User: The target is a Schistosoma mannosyl-oligosaccharide glucosidase, possibly just one domain, and the binder is a 64-residue minibinder.

Target: MRLVRVTVKTPSLQLVDTSFGYVNLFPFLLKVLSPTSPRLPRLLADLSNKELLWSEFGLRSINLKSPFYHTHNTKDDPPYWRGAIWININYLAVQALRYYSHHSRTPVPVAAEAKRLAEQLTQNLARTVLGGLERTGHLWEQYNDQTGNGQRGHPFSGWTSLISLIISDSS

Starting binder: DDDEDDFFGDLSAKEVSRMLKVLMKKMIEFAKSGDDEKFEFYADIFKTFIELIKDYLYLYRRRH

This is the structural model for those sequences.
């Protein structure tokens, strides 16, 4: 399969901006990106950018500048991957941040930033998931990136319960 | 500004294939070892990755 990549001019910029989301993180999430890759510090800067994926509640699934941000598949079907926070992907992100922060080949400033982001993301996710549990009694399929409220499937015991591992592994 | 490649790296068909292979290797590893929880986690991540790619292509096509 070949992904369509719209070249330069208006569609190229829209595609790059719209597509920047969880899908672009996968080389990092799966630890395939070299610790010395210049893409790593760029990715960390983008992860921490509140105009892209960073929210106080966790990593949003697509950046705020996307014209598809919070768009619906249909009028009555809210989008899965258009801004909402998914704990399974955020768990992998925390694990990847910790991995690169401890890797012997990661440049020292990059490792320090990865450690800082792992700690902040862990705190944000804990507030989001545990706060939602307190307010509603449920774990949720996804969380709203603007409010932190759980949405779509509940009760949901699958990957959202990984919050306990996110918190306990912070040491 | 018209540089096509580098806001966050370029997600080519080759990179998609590589990520799928990594996920499939994880699933096979945990299937062989009988670690059902890790198998299901990576199966969910695999499904999620496919859905992310599909949604990306779907959004692109809906501009008609």

How does the binder sit?

Model: It lays two helices and a leading loop against a largely hydrophobic surface. Helix 1 covers target F26, P27, L30 and V32, while helix 2 runs from target Y91 and L92 past W81 to F68. Binder E15 and D55 form salt bridges with target R39 and R82. All structures and outcomes here come from a prediction model, so real binding may differ.

User: Is the L23->R, D55->E variant a stronger binder?

Model: No, it's predicted to be weaker, with no reliable placement on the target. Binder L23 originally touches target L30, so a charge there may be costly, though lengthening D55 could also upset its salt bridge.

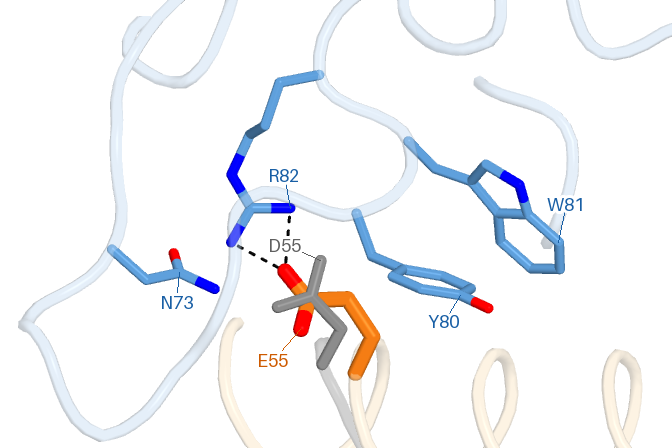
D55->E near target W81 and R82, with the old side chain gray, the new one orange and target residues blue. In every panel, a dashed line is a polar contact in that particular model; some don't hold up in repeat predictions, and the text doesn't count them.

User: Determine whether binding rises after F8->G, L11->M and L23->E.

Model: Predicted binding falls, and the model cannot settle on a complex. The original side chains rest against target L43, V23 and L30 respectively. Removing a ring and adding a charge plausibly weakens this hydrophobic contact.

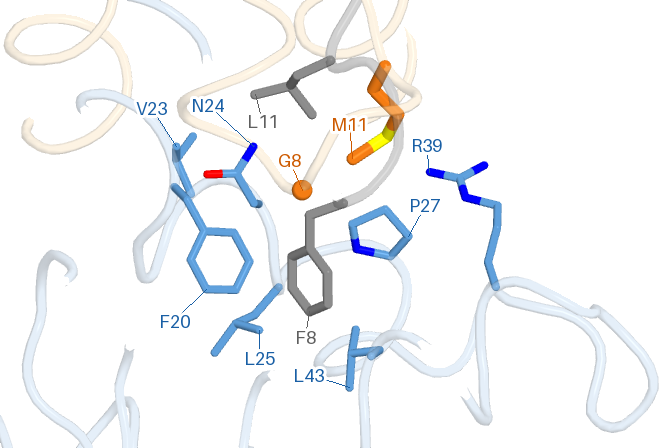
F8->G and L11->M near target V23 and L43, with the variant laid onto the earlier pose.

User: Could D5->V, E15->Q, F49->K and L59->E boost affinity?

Model: No, they likely reduce it, leaving the modelled position uncertain. Binder F49 covers target V23 and F26, and L59 meets target F68 and R82. Both become charged while E15 loses its charge, so several causes are possible.

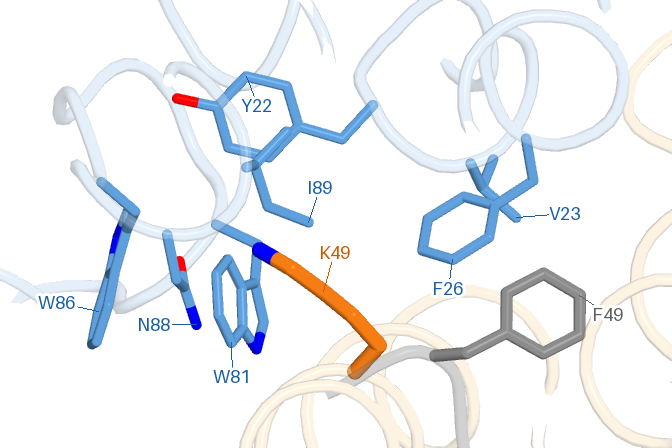
F49->K near target V23 and F26, with the variant laid onto the earlier pose.

User: Do F8->Q and M19->F disrupt association?

Model: Yes, association is predicted to suffer, and no dependable arrangement emerges. Binder M19 fits among target F26, P27, L30 and V32, where a rigid ring may fit less well. The swap at F8 also removes target L43's hydrophobic partner.

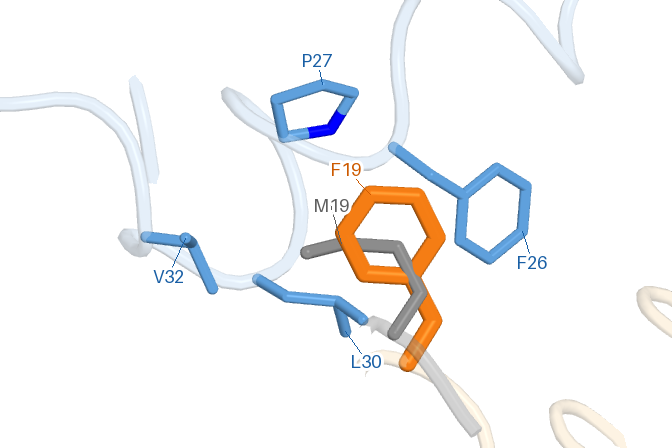
M19->F beside target F26, P27, L30 and V32.

User: Rate F7->Q, L23->K and F41->Y as a modification.

Model: Harmful, by prediction, again without a trustworthy placement. Binder F41 nestles against target N88, Y91, L92 and L162, where a hydroxyl may be unwelcome. Position 23 is charged once more, and F7 only grazes the target beforehand. The starting design remains the reference, the best so far.

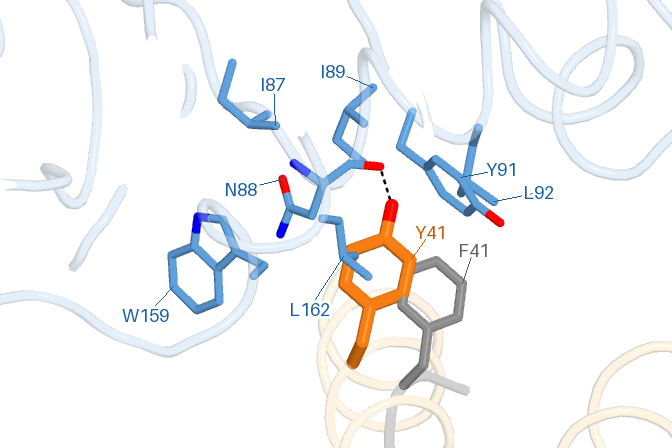
F41->Y among target N88, Y91, L92 and L162.

User: Is the F8->K, E51->D, L59->W variant a stronger binder?

Model: No, it's predicted to bind about as well, so the reference stays. The binder shifts, and K8 gives up target L43. Binder D51 leans on target W81, while W59 keeps target F68 and trades R82 for L15, S19 and P67. Gains and losses may cancel.

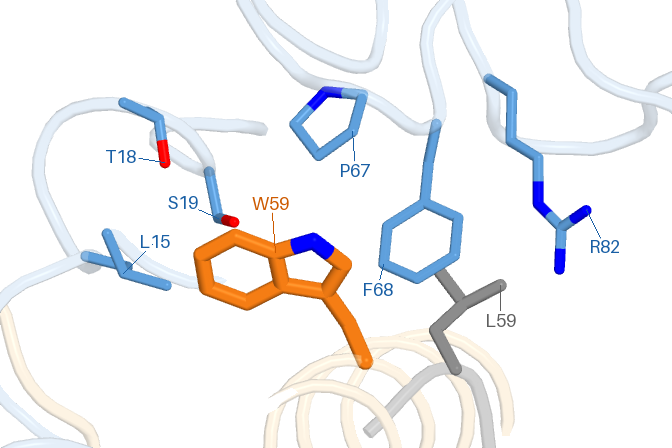
L59->W near target L15, S19, P67 and F68.

User: Determine whether binding rises after D5->E and L59->M.

Model: Yes, predicted binding rises sharply, and this becomes the reference. Binder M59 keeps target F68 and R82 and adds S19 and I62, perhaps because its flexible, nonpolar chain reaches further. Position 5 has no lasting contact either way, which points toward methionine without isolating it. As the binder resettles, its D44 leaves target W159 to hydrogen-bond with N88, and its Y58 meets target N73.

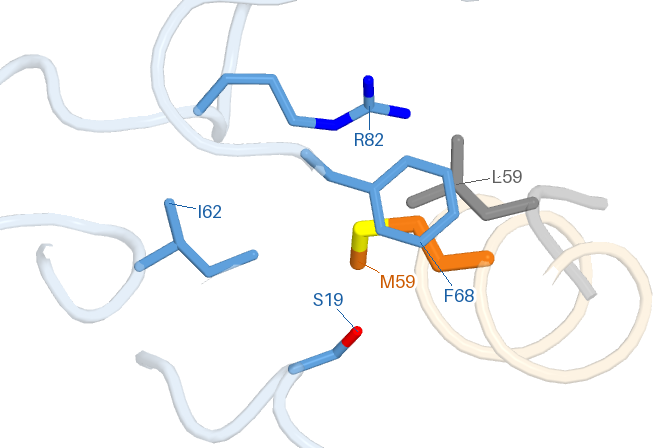
L59->M among target S19, I62, F68 and R82.

User: Could F8->L, T48->M and Y60->K boost affinity?

Model: Yes, they likely do, and all three enter the reference. Binder M48 gives up threonine's hydrogen bond to target N88 but lies against W81, W86, N88 and I89, a largely nonpolar pocket that should suit it. Position 8 exchanges contact with target R39 and R42 for a backbone hydrogen bond to N24. Position 60 stays clear of the target.

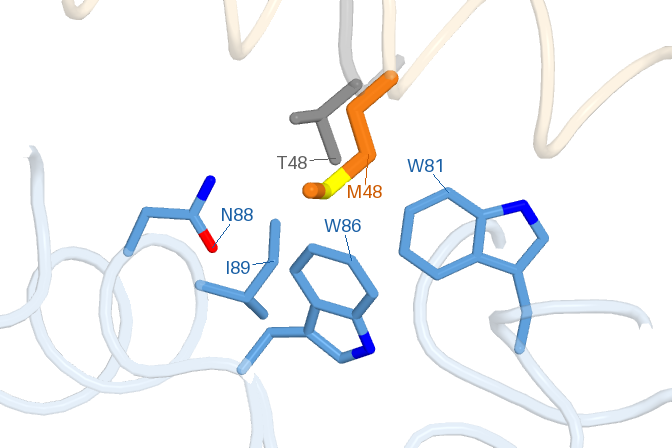
T48->M beside target W81, W86, N88 and I89.

User: Do E15->G, Y42->W, E51->G and Y56->W disrupt association?

Model: No, association is predicted to improve, and this step supplies the new reference. Binder W42 spans target L30 and L92, where tyrosine only brushes L92. The binder moves, and its F7 meets target P27 and takes over the backbone bond to N24. These gains may outweigh the losses: G15 drops the salt bridge to target R39, and W56 keeps target V23 but loses D17 and S19. Binder position 51 stays marginal.

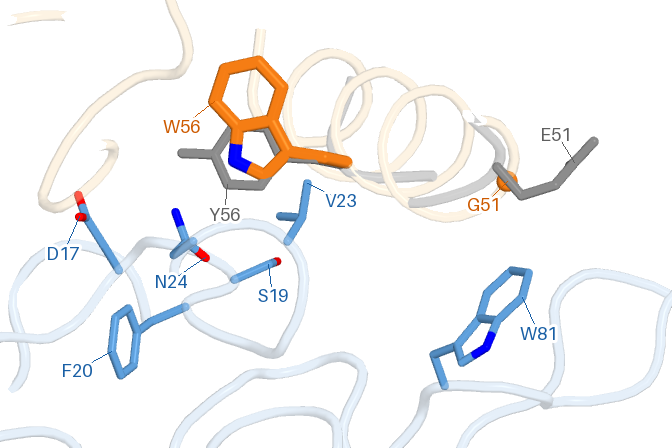
Y56->W and E51->G near target D17, S19, V23 and W81.

User: Rate D2->Q, L11->P and R62->L.

Model: Neutral, most likely, so they aren't kept. Binder P11 and F49 loosen their hold on target V23, while binder G9 gains a backbone bond to target N24, perhaps compensating. Position 62 touches target F68 either way, and position 2 stays free.

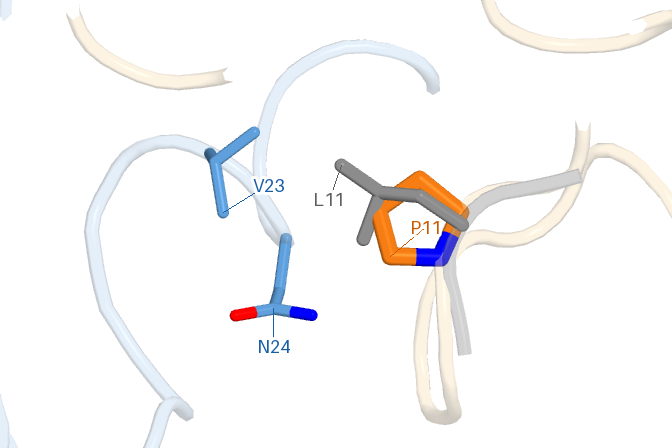
L11->P beside target V23 and N24.

User: Is the F41->L, D55->E, M59->K variant a stronger binder?

Model: No, it's predicted to be much weaker. Binder L41 loses target N88 and L92, and K59 loses target S19 and I62. Binder E55 keeps the bridge to target R82 but approaches target D77, a like charge. Thinner packing and repulsion could both contribute.

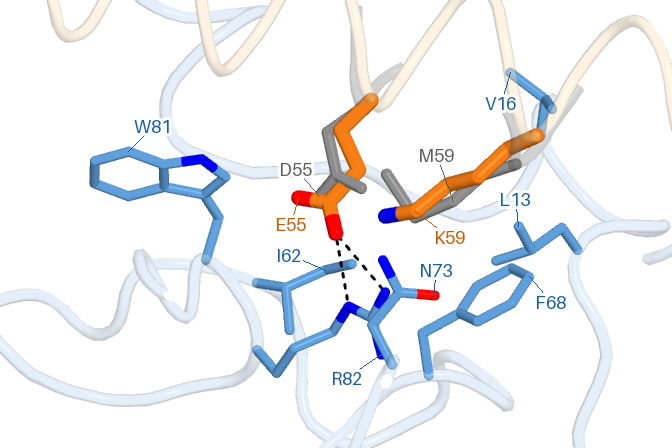
M59->K and D55->E near target I62, F68, W81 and R82.

User: Determine whether binding rises after L11->F, I53->G, M59->D and K60->S.

Model: No, predicted binding falls steeply. Binder D59 retains only target F68, and G53 nearly lets go of target V23, with glycine possibly loosening the helix too. Binder F11 gains target N24 and P27, but F7 loses its bond to N24. Binder S60 merely skims target L15.

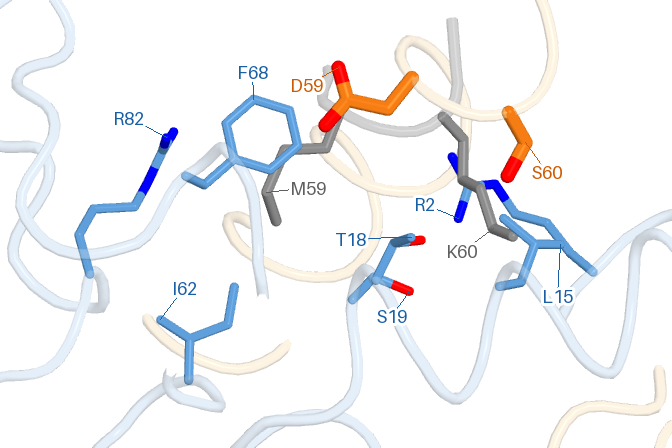
M59->D and K60->S near target L15, S19, I62 and F68.

User: Could L23->I and R63->Q boost affinity?

Model: No, binding likely stays level, and the reference holds. Binder I23 keeps target L30 and adds F26, consistent with this position accepting a nonpolar substitute. Binder Q63 gains a hydrogen bond to target T18, with no evident payoff.

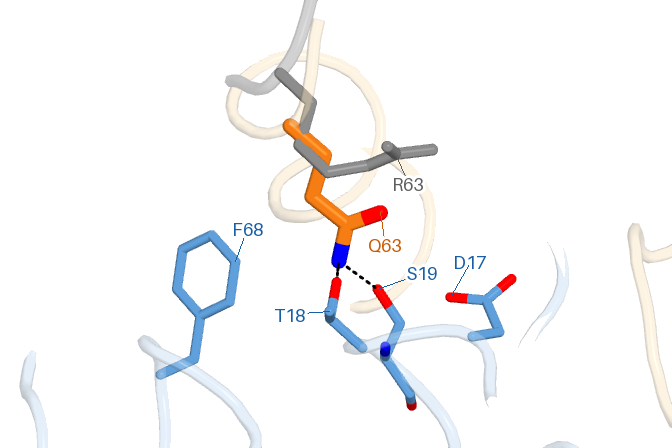
R63->Q near target T18.

User: Do F7->N, M48->W and Y58->F disrupt association?

Model: Yes, severely, according to the prediction. Binder N7 loses target N24 and P27. Binder W48 touches more of the target, adding N88 and W159, but its bulk may displace the binder, whose M19 and F49 lose target V32 and V23. Position 58 remains peripheral.

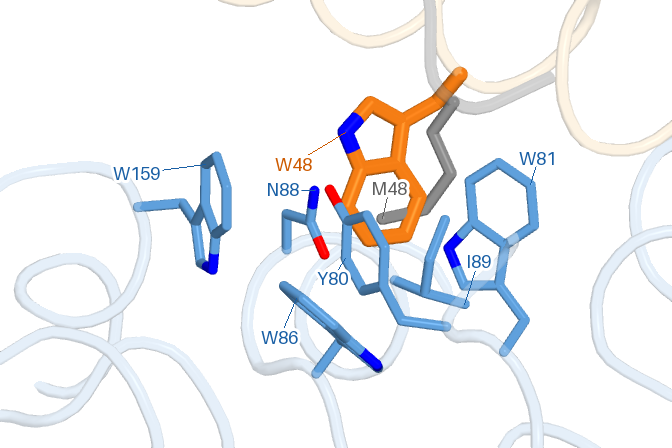
M48->W among target W81, W86, N88, I89 and W159.

User: Rate L8->E, L11->F, F49->S and R63->T.

Model: Very harmful, most likely. Binder E8 abandons target R39 and L43, and the small S49 keeps target F26 but loses V23. Binder F11 still meets target V23 and T63 reaches target F68, yet F7 comes off target N24. Lost hydrophobic cover is a plausible cause.

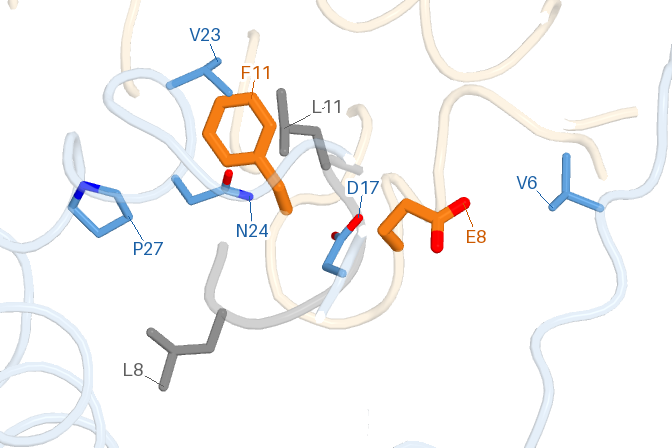
L8->E and L11->F near target V23, N24 and P27, with the old binder laid onto the new pose.

User: Is the D44->N, R63->G variant a stronger binder?

Model: No, it's expected to bind about as well, and it isn't kept. Binder position 44 trades a hydrogen bond with target S157 for contact with W159. Position 63 stays unengaged, while binder K60 gains a salt bridge to target D17.

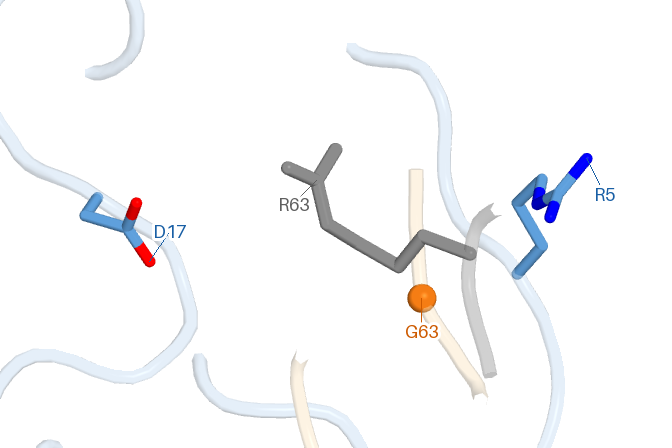
R63->G with target R5 and D17.

User: Which design comes out best?

Model: The one carrying D5->E, F8->L, E15->G, Y42->W, T48->M, E51->G, Y56->W, L59->M and Y60->K. It is predicted to bind far better than the start, with a confidently modelled interface.

Final binder: DDDEEDFLGDLSAKGVSRMLKVLMKKMIEFAKSGDDEKFEFWADIFKMFIGLIKDWLYMKRRRH

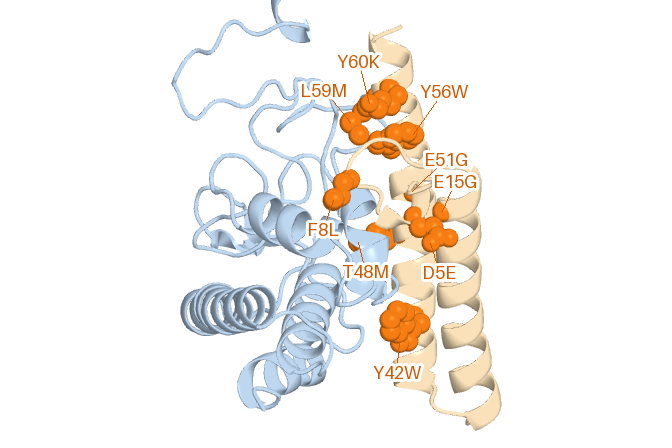
The whole final complex, with the target pale blue, the binder pale orange and side chains that differ from the start as orange spheres.

User: What does this target want from a binder?

Model: The predictions favor broad, well-fitted hydrophobic cover, though the grouped swaps make each position's role an inference. On helix 2, that means aromatic F41 and W42 around target L92, and F49, L52 and I53 over target V23. Flexible methionines suit position 48, by target W81 and W86, and position 59, by target I62 and F68.

On helix 1, they favor M19 and leucine or isoleucine at 23 against target L30. In the loop, they favor F7 against target N24 and P27, with its backbone bond intact. Binder D55 pairs with target R82 and keeps further from target D77 than glutamate appears to.

The changes to avoid are charges at binder positions 23, 49 and 59, smaller side chains at 7, 41, 49 and 53, and probably bulky rings at 19 and 48. Extra polar contacts near the binder's C-terminus bring no clear predicted gain.